# Engineering an antibody Fv against Moth_0988

The starting design is an antibody Fv modeled against a helix and neighboring loops and strands of Moth_0988, a UPF0102 protein from Moorella thermoacetica.

Target sequence: MTMTRRRRGQIGEAAAAALLADSGYRILERNYRCPLGEIDIVAAQGEEIVFIEVRTRSSQTFGTPQESVDGRKRLRLRRLAAYYLGSRGLAGRSCRFDVVAVWLDRQERVAGVEVIKGAF

Starting design: VH: QVQLVQSGAEVKKPGASVKVSCKGSGYTFTDSDMHWVRQAPGQRLEWIGEINPEKGTIYYNQKFKGRVTLTVDISASTAYMELSSLRSEDTAVYYCARSLYDYYYGEFIDVWGQGTLVTVSS VL: DVVMTQSPLSLPVTPGEPASISCRSSQSLPKGIKGIVLNWYLQKPGQSPQLLIYGLSKRFSGVPDRFSGSGSGTDFTLKISRVEAEDVGVYYCMQTFGDPATFGQGTKVEIK

Backbone model:
Amino acid sequence: MTMTRRRRGQIGEAAAAALLADSGYRILERNYRCPLGEIDIVAAQGEEIVFIEVRTRSSQTFGTPQESVDGRKRLRLRRLAAYYLGSRGLAGRSCRFDVVAVWLDRQERVAGVEVIKGAF
Amino acid sequence: QVQLVQSGAEVKKPGASVKVSCKGSGYTFTDSDMHWVRQAPGQRLEWIGEINPEKGTIYYNQKFKGRVTLTVDISASTAYMELSSLRSEDTAVYYCARSLYDYYYGEFIDVWGQGTLVTVSS
Amino acid sequence: DVVMTQSPLSLPVTPGEPASISCRSSQSLPKGIKGIVLNWYLQKPGQSPQLLIYGLSKRFSGVPDRFSGSGSGTDFTLKISRVEAEDVGVYYCMQTFGDPATFGQGTKVEIK
């Protein structure tokens, strides 16, 4: 039985959080939702607030180029970040957008992770 | 103490089939994947496939597609590998091996059976 | 298939001296959370393979600290800081990330 997309997303997010914590990030929130959309992970690294998209893929895609973030998505994410910062009293704080890629093996278990800092 | 004990050596003619058993003890059989690996004389180790006893999921090396069948008998804590249409180049020692998964370090095989010599000769 | 290539294939050693075994993969192996899914095995004469190193650099229980693994991308190394007589046998690297899982050709270590 193949794993559902929802379950794969949960596995990928947990692995991303573990990697980020091991890499000196402090996790502030997971699965943040607001009227403008969703953010998978919000973290701090030093003085920066980091907004993180998690991408979960099969091991067969490892080594292929990651898709760039298009301009419409960049604009949406920046508006979402501003909404978050405002709602938390953090308006004016420095922020960054990172991607965490997670690859699953044939048994659908975490086998590869990568942080792509400043991806947008 | 984790142990994998395999069935005894077999001599077969070309075109026949062989079924090798692997009994696990000292662990919960359904908690680990079972791999099968062979080693022909003077050759490298070659992965045949794996089976997850809990889910029943099976992955085969495409090299053996259509000739190999992996099964388990959970109540007997025993895995089986059947290889059909035997050829002389199938002469090898066949191993079962269980694997564990570490969330941080990935999958690894930690225990191997003693091996089963299968000789294919005309 | 991910091809694993070991060098040297034969490694005569003097006891007490270091030894180094190379394993190269035909494709990069990704970094996991703490390691890379690249494992090392020793097959002593007449025995089944036994696990030495998993996750690139993690020593399996009971394995002496003279064994260490390292590497990244496509290049991986097993080092033995001081070879002992009990270390003779054939060493294999293995990856399980790709489909199928694959082993290197083996490196035969023997006392000269």

All structures and binding effects described here are computed, and none has been checked by experiment. Antibody residues are labeled HC (heavy chain) or LC (light chain), unlabeled residues belong to the target, and numbering is sequential along each chain.

The target loop bearing Arg106 lies against both chains. HC Glu50 forms a salt bridge with this arginine, HC Trp47 and HC Tyr59 rest against it, and the backbones of LC Thr96 and LC Gly98 hydrogen-bond to it. Nearby, Arg109 pairs with HC Asp33 and HC Glu107. LC Pro30 and LC Phe97 meet Phe62, while HC Tyr103 and LC Ile33 reach the helix at Ala15.

## HC p.Asp33Ile

The change HC p.Asp33Ile, in CDR-H1, is predicted to be beneficial. The aspartate's salt bridge with Arg109 gives way to isoleucine packing against Gln107, which also gains a hydrogen bond from HC Asn52. Charged groups pay a price for shedding water, so nonpolar contact may be worth more here than the ion pair. This variant becomes the current lead.

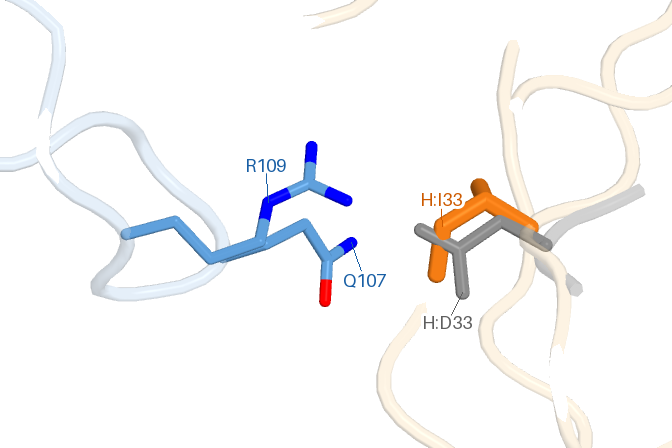
HC p.Asp33Ile, with the old side chain in gray, the new one in orange, and target Gln107 and Arg109 in blue. The close-ups each come from a single predicted structure, whose polar contacts are dashed; the text counts only contacts that most of the models share.

## LC p.Lys34Ile

In CDR-L1, LC p.Lys34Ile is predicted to be strongly deleterious. The lysine only grazes Asp22, yet with isoleucine the antibody cannot be placed reliably on the target. Positive charge near Asp22 may matter, but there are no trustworthy new contacts to explain the result. The change is discarded.

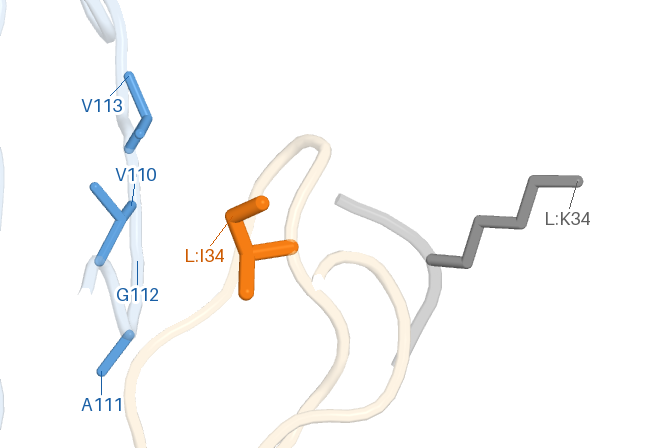
LC p.Lys34Ile, with the previous antibody superposed on the new pose beside target Val110 through Val113.

## HC p.Tyr103Phe and LC p.Lys34Arg

Together, HC p.Tyr103Phe and LC p.Lys34Arg are predicted to be beneficial. In CDR-H3, the tyrosine's hydrogen bond to the Ala15 backbone is replaced by a phenyl ring lying across Ala14, Ala15 and Ala18. The arginine forms a salt bridge with Asp22 that the lysine lacked. Both suit the helix chemically, although their contributions cannot be separated. Both enter the current lead.

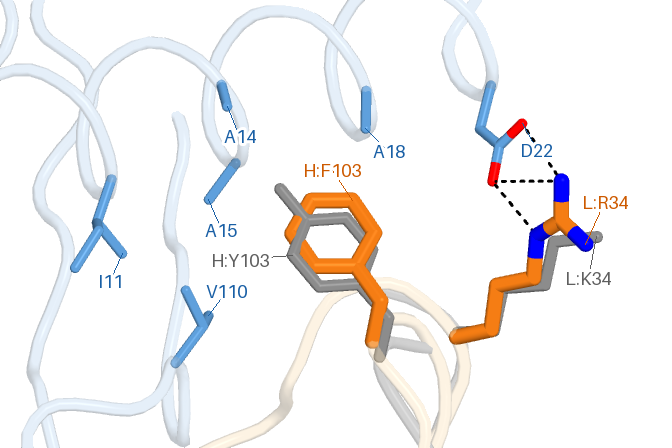
HC p.Tyr103Phe and LC p.Lys34Arg, with target residues including Ala14, Ala15, Ala18 and Asp22.

## LC p.Arg34Tyr

A strongly deleterious effect is predicted for LC p.Arg34Tyr. Tyrosine still reaches Asp22, but offers a hydrogen bond in place of the salt bridge, and HC Phe103 loses Ala14. Taken with the isoleucine variant, this suggests that the position needs a positive charge. Arginine stays.

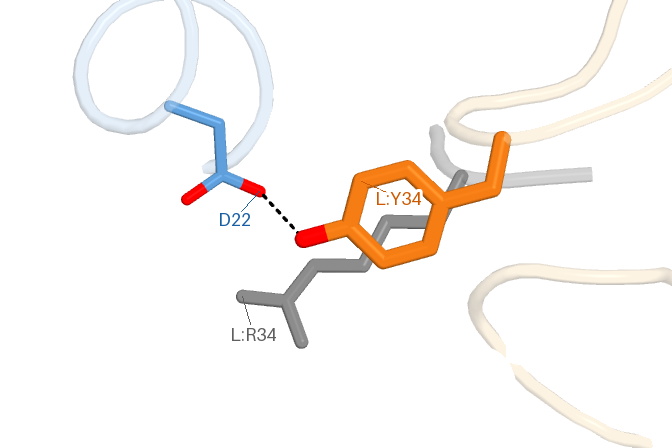
LC p.Arg34Tyr beside target Asp22.

## LC p.Ile33Val

The CDR-L1 change LC p.Ile33Val is predicted to be strongly deleterious. Isoleucine covers Ala15 and Ala18, whereas valine, one carbon smaller, meets Leu19 instead. HC Phe103 also trades Ala14 for Val110. The longer side chain may be needed to fill the space over the small alanines, and the current lead keeps it.

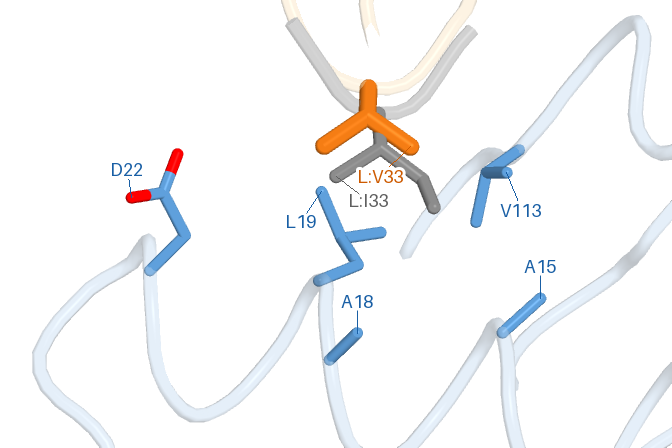
LC p.Ile33Val with target Ala15, Ala18, Leu19, Asp22 and Val113.

## LC p.Ala101Asp

For LC p.Ala101Asp, in CDR-L3, the prediction is neutral. A marginal contact with Arg106 becomes a salt bridge, but the hydrogen bonds from LC Thr96 to Arg106 and from HC Asn52 to Gln107 disappear. Gains and losses plausibly cancel, and the change is not adopted.

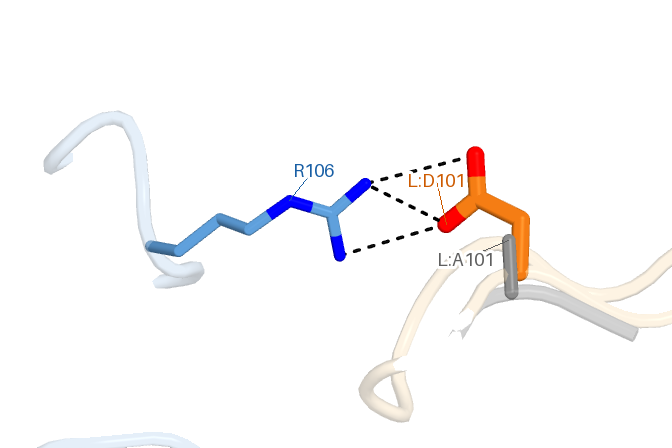
LC p.Ala101Asp beside target Arg106.

## LC p.Gly98Asp

In the same loop, LC p.Gly98Asp is predicted to be deleterious. Glycine hydrogen-bonds to Arg106 through its backbone, while aspartate merely brushes Ser59 and Arg106. The backbone bond from LC Thr96 is lost too, suggesting that the added side chain disturbs the loop's fit around the arginine. Glycine is retained.

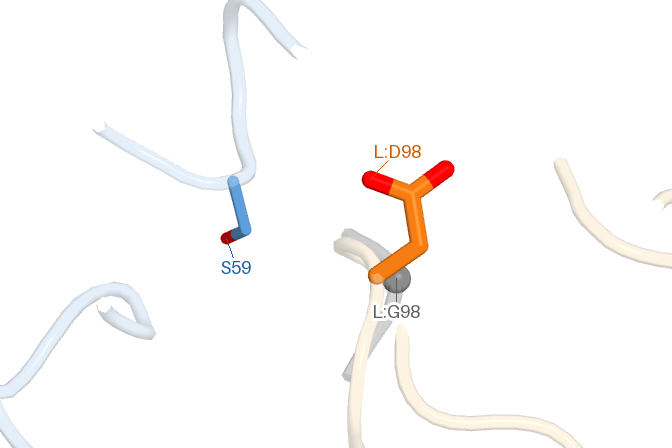
LC p.Gly98Asp beside target Ser59.

## LC p.Pro30Met

The variant carrying LC p.Pro30Met is predicted to be deleterious. Proline sits against Phe62 and Gly112, whereas methionine contacts Trp103 and Glu114. The antibody shifts on the target, and the backbone hydrogen bond between LC Lys31 and Val113 is lost. Proline's rigidity may hold CDR-L1 in register with the target strand. The current lead stands.

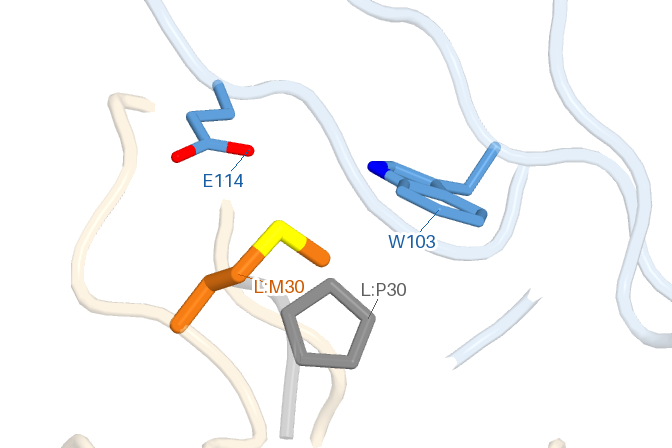
LC p.Pro30Met near target Trp103 and Glu114, with the previous antibody superposed on the new pose.

## HC p.Glu50Gln and HC p.Asn52Thr

The CDR-H2 pair HC p.Glu50Gln and HC p.Asn52Thr is predicted to be neutral. The glutamate's salt bridge with Arg106 and both residues' hydrogen bonds to Gln107 vanish, leaving only faint contact with Gln107. However, LC Asp99 now pairs with Arg106 and may compensate. Neither change is kept.

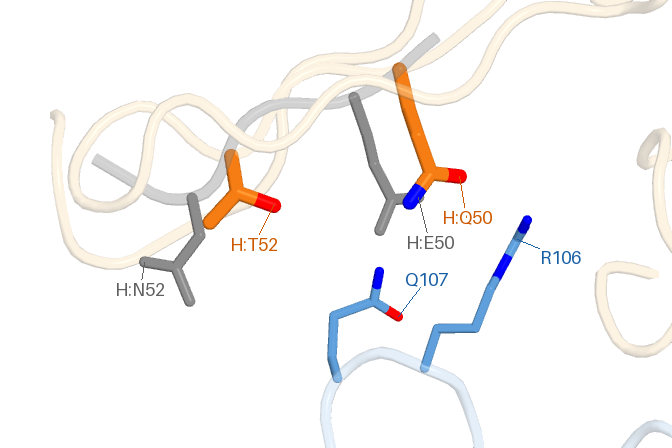
HC p.Glu50Gln and HC p.Asn52Thr with target Arg106 and Gln107.

## LC p.Asp99Trp

In CDR-L3, LC p.Asp99Trp is predicted to be neutral. The aspartate scarcely reaches Arg106, while tryptophan hydrogen-bonds to Ser59 and lies against Gln60, Asp105 and Arg106. HC Tyr59 loses its bond to the Arg106 backbone, which may offset the broader contact. The current lead is unchanged.

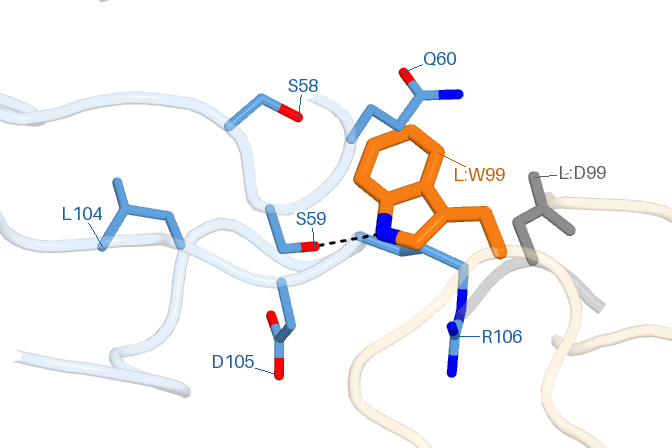
LC p.Asp99Trp among target residues including Ser59, Gln60, Asp105 and Arg106.

## HC p.Phe103Leu and HC p.Glu107Asp

Combining HC p.Phe103Leu with HC p.Glu107Asp in CDR-H3 is predicted to be neutral. Leucine leaves the three helix alanines for Val110. The glutamate sits near the like-charged Asp105, whereas the shorter aspartate forms a salt bridge with Arg109. Better charge pairing may balance poorer coverage of the alanines, but neither change is tested alone. The pair is set aside.

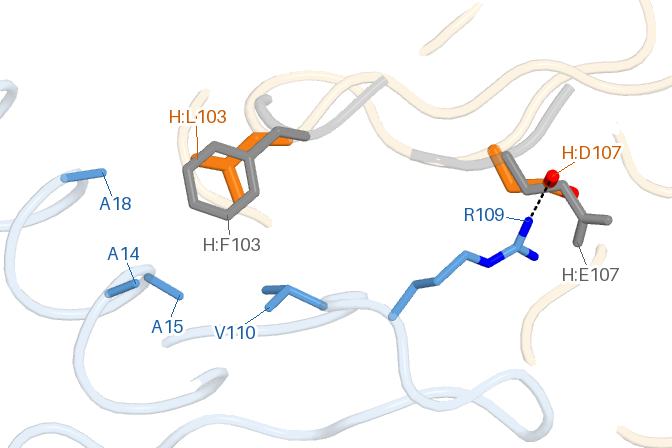
HC p.Phe103Leu and HC p.Glu107Asp with target Ala14, Ala15, Ala18, Arg109 and Val110.

## HC p.Leu100Glu

The CDR-H3 change HC p.Leu100Glu is predicted to be beneficial. Neither side chain touches the target consistently, so direct contacts do not explain the gain. Elsewhere, LC Gly32 adds a backbone hydrogen bond with Ala111, HC Glu107 settles against Arg109, and LC Phe97 meets Asp105. An indirect effect on loop shape or charge is possible. This variant becomes the current lead.

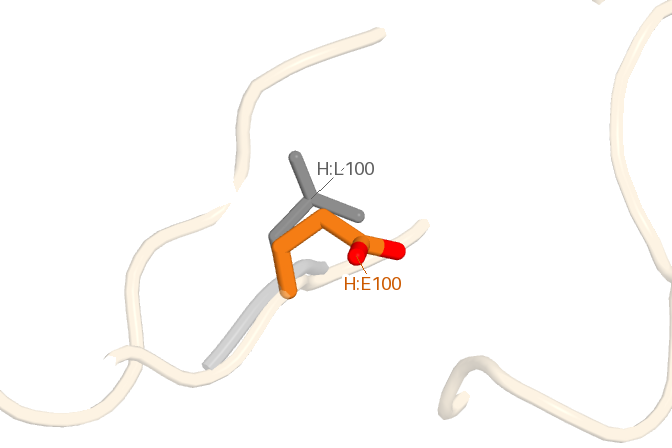
HC p.Leu100Glu, with no target residue near enough to be drawn.

## HC p.Lys55Arg and HC p.Phe103Tyr

The pairing of HC p.Lys55Arg and HC p.Phe103Tyr is predicted to be deleterious. In CDR-H2, a lysine that skims Gln107 becomes an arginine that pairs with Glu108 but approaches the positive Arg7. Tyrosine again bonds to the Ala15 backbone instead of covering the alanines. This fits a preference for phenylalanine, although charge repulsion could also be responsible. Both changes are dropped.

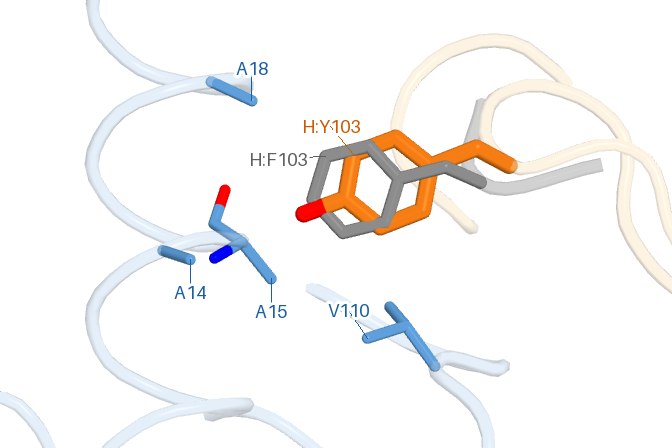
HC p.Phe103Tyr with target Ala14, Ala15, Ala18 and Val110.

## LC p.Thr96Arg and LC p.Phe97Gly

Made together in CDR-L3, LC p.Thr96Arg and LC p.Phe97Gly are predicted to be strongly deleterious. Both original residues hydrogen-bond to Arg106 through their backbones, and the phenylalanine also spans Ser59, Phe62, Asp105 and Ala111. The new arginine finds no lasting target partner, and glycine hardly reaches Phe62. HC Glu50 also loses its salt bridge with Arg106. The disruption thus appears to spread across both chains, though it cannot be assigned to either change. The variant is rejected.

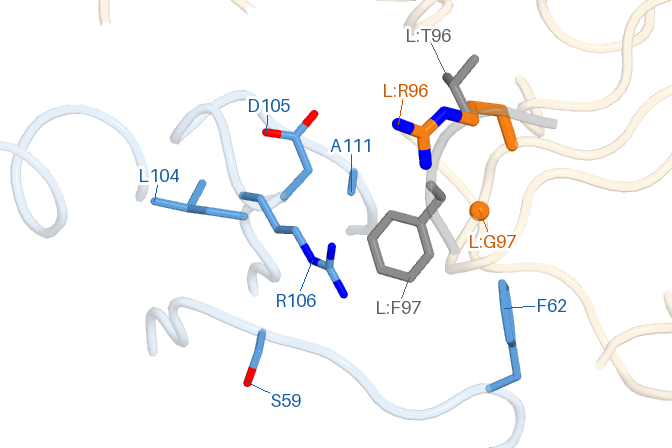
LC p.Thr96Arg and LC p.Phe97Gly with target residues including Ser59, Phe62, Arg106 and Ala111.

## The resulting design

The best design carries HC p.Asp33Ile, HC p.Leu100Glu, HC p.Tyr103Phe and LC p.Lys34Arg. It is predicted to be far better than the start, and its interface is modeled with confidence.

Final design: VH: QVQLVQSGAEVKKPGASVKVSCKGSGYTFTDSIMHWVRQAPGQRLEWIGEINPEKGTIYYNQKFKGRVTLTVDISASTAYMELSSLRSEDTAVYYCARSEYDFYYGEFIDVWGQGTLVTVSS VL: DVVMTQSPLSLPVTPGEPASISCRSSQSLPKGIRGIVLNWYLQKPGQSPQLLIYGLSKRFSGVPDRFSGSGSGTDFTLKISRVEAEDVGVYYCMQTFGDPATFGQGTKVEIK

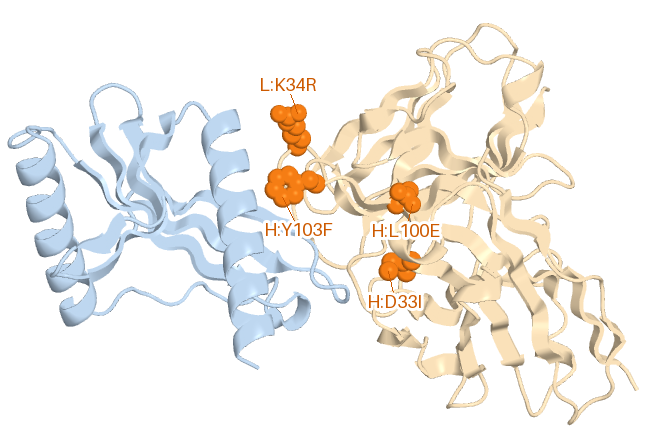
The final complex, with the target in pale blue, the antibody in pale orange and the changed side chains as orange spheres.

## What the target asks of a binder

Along the helix, the predictions favor nonpolar cover for Ala14, Ala15 and Ala18, supplied by HC Phe103 and LC Ile33, and a positive side chain such as LC Arg34 facing Asp22. At the loop, they favor surrounding Arg106 with aromatic rings, CDR-L3 backbone hydrogen bonds and an acidic partner, whose position seems negotiable. Nonpolar HC Ile33 is preferred to aspartate beside Gln107, and acidic HC Glu100 appears to help indirectly. Near Phe62 and the Ala111 to Val113 strand, the favored designs keep rigid LC Pro30 and aromatic LC Phe97.

The predictions argue against removing the charge of LC Arg34, shortening LC Ile33, or disturbing the light-chain loops at LC Pro30 and LC Thr96 through LC Gly98. An extra salt bridge or a larger side chain near Arg106 brings no expected gain in the variants where existing hydrogen bonds are lost in exchange.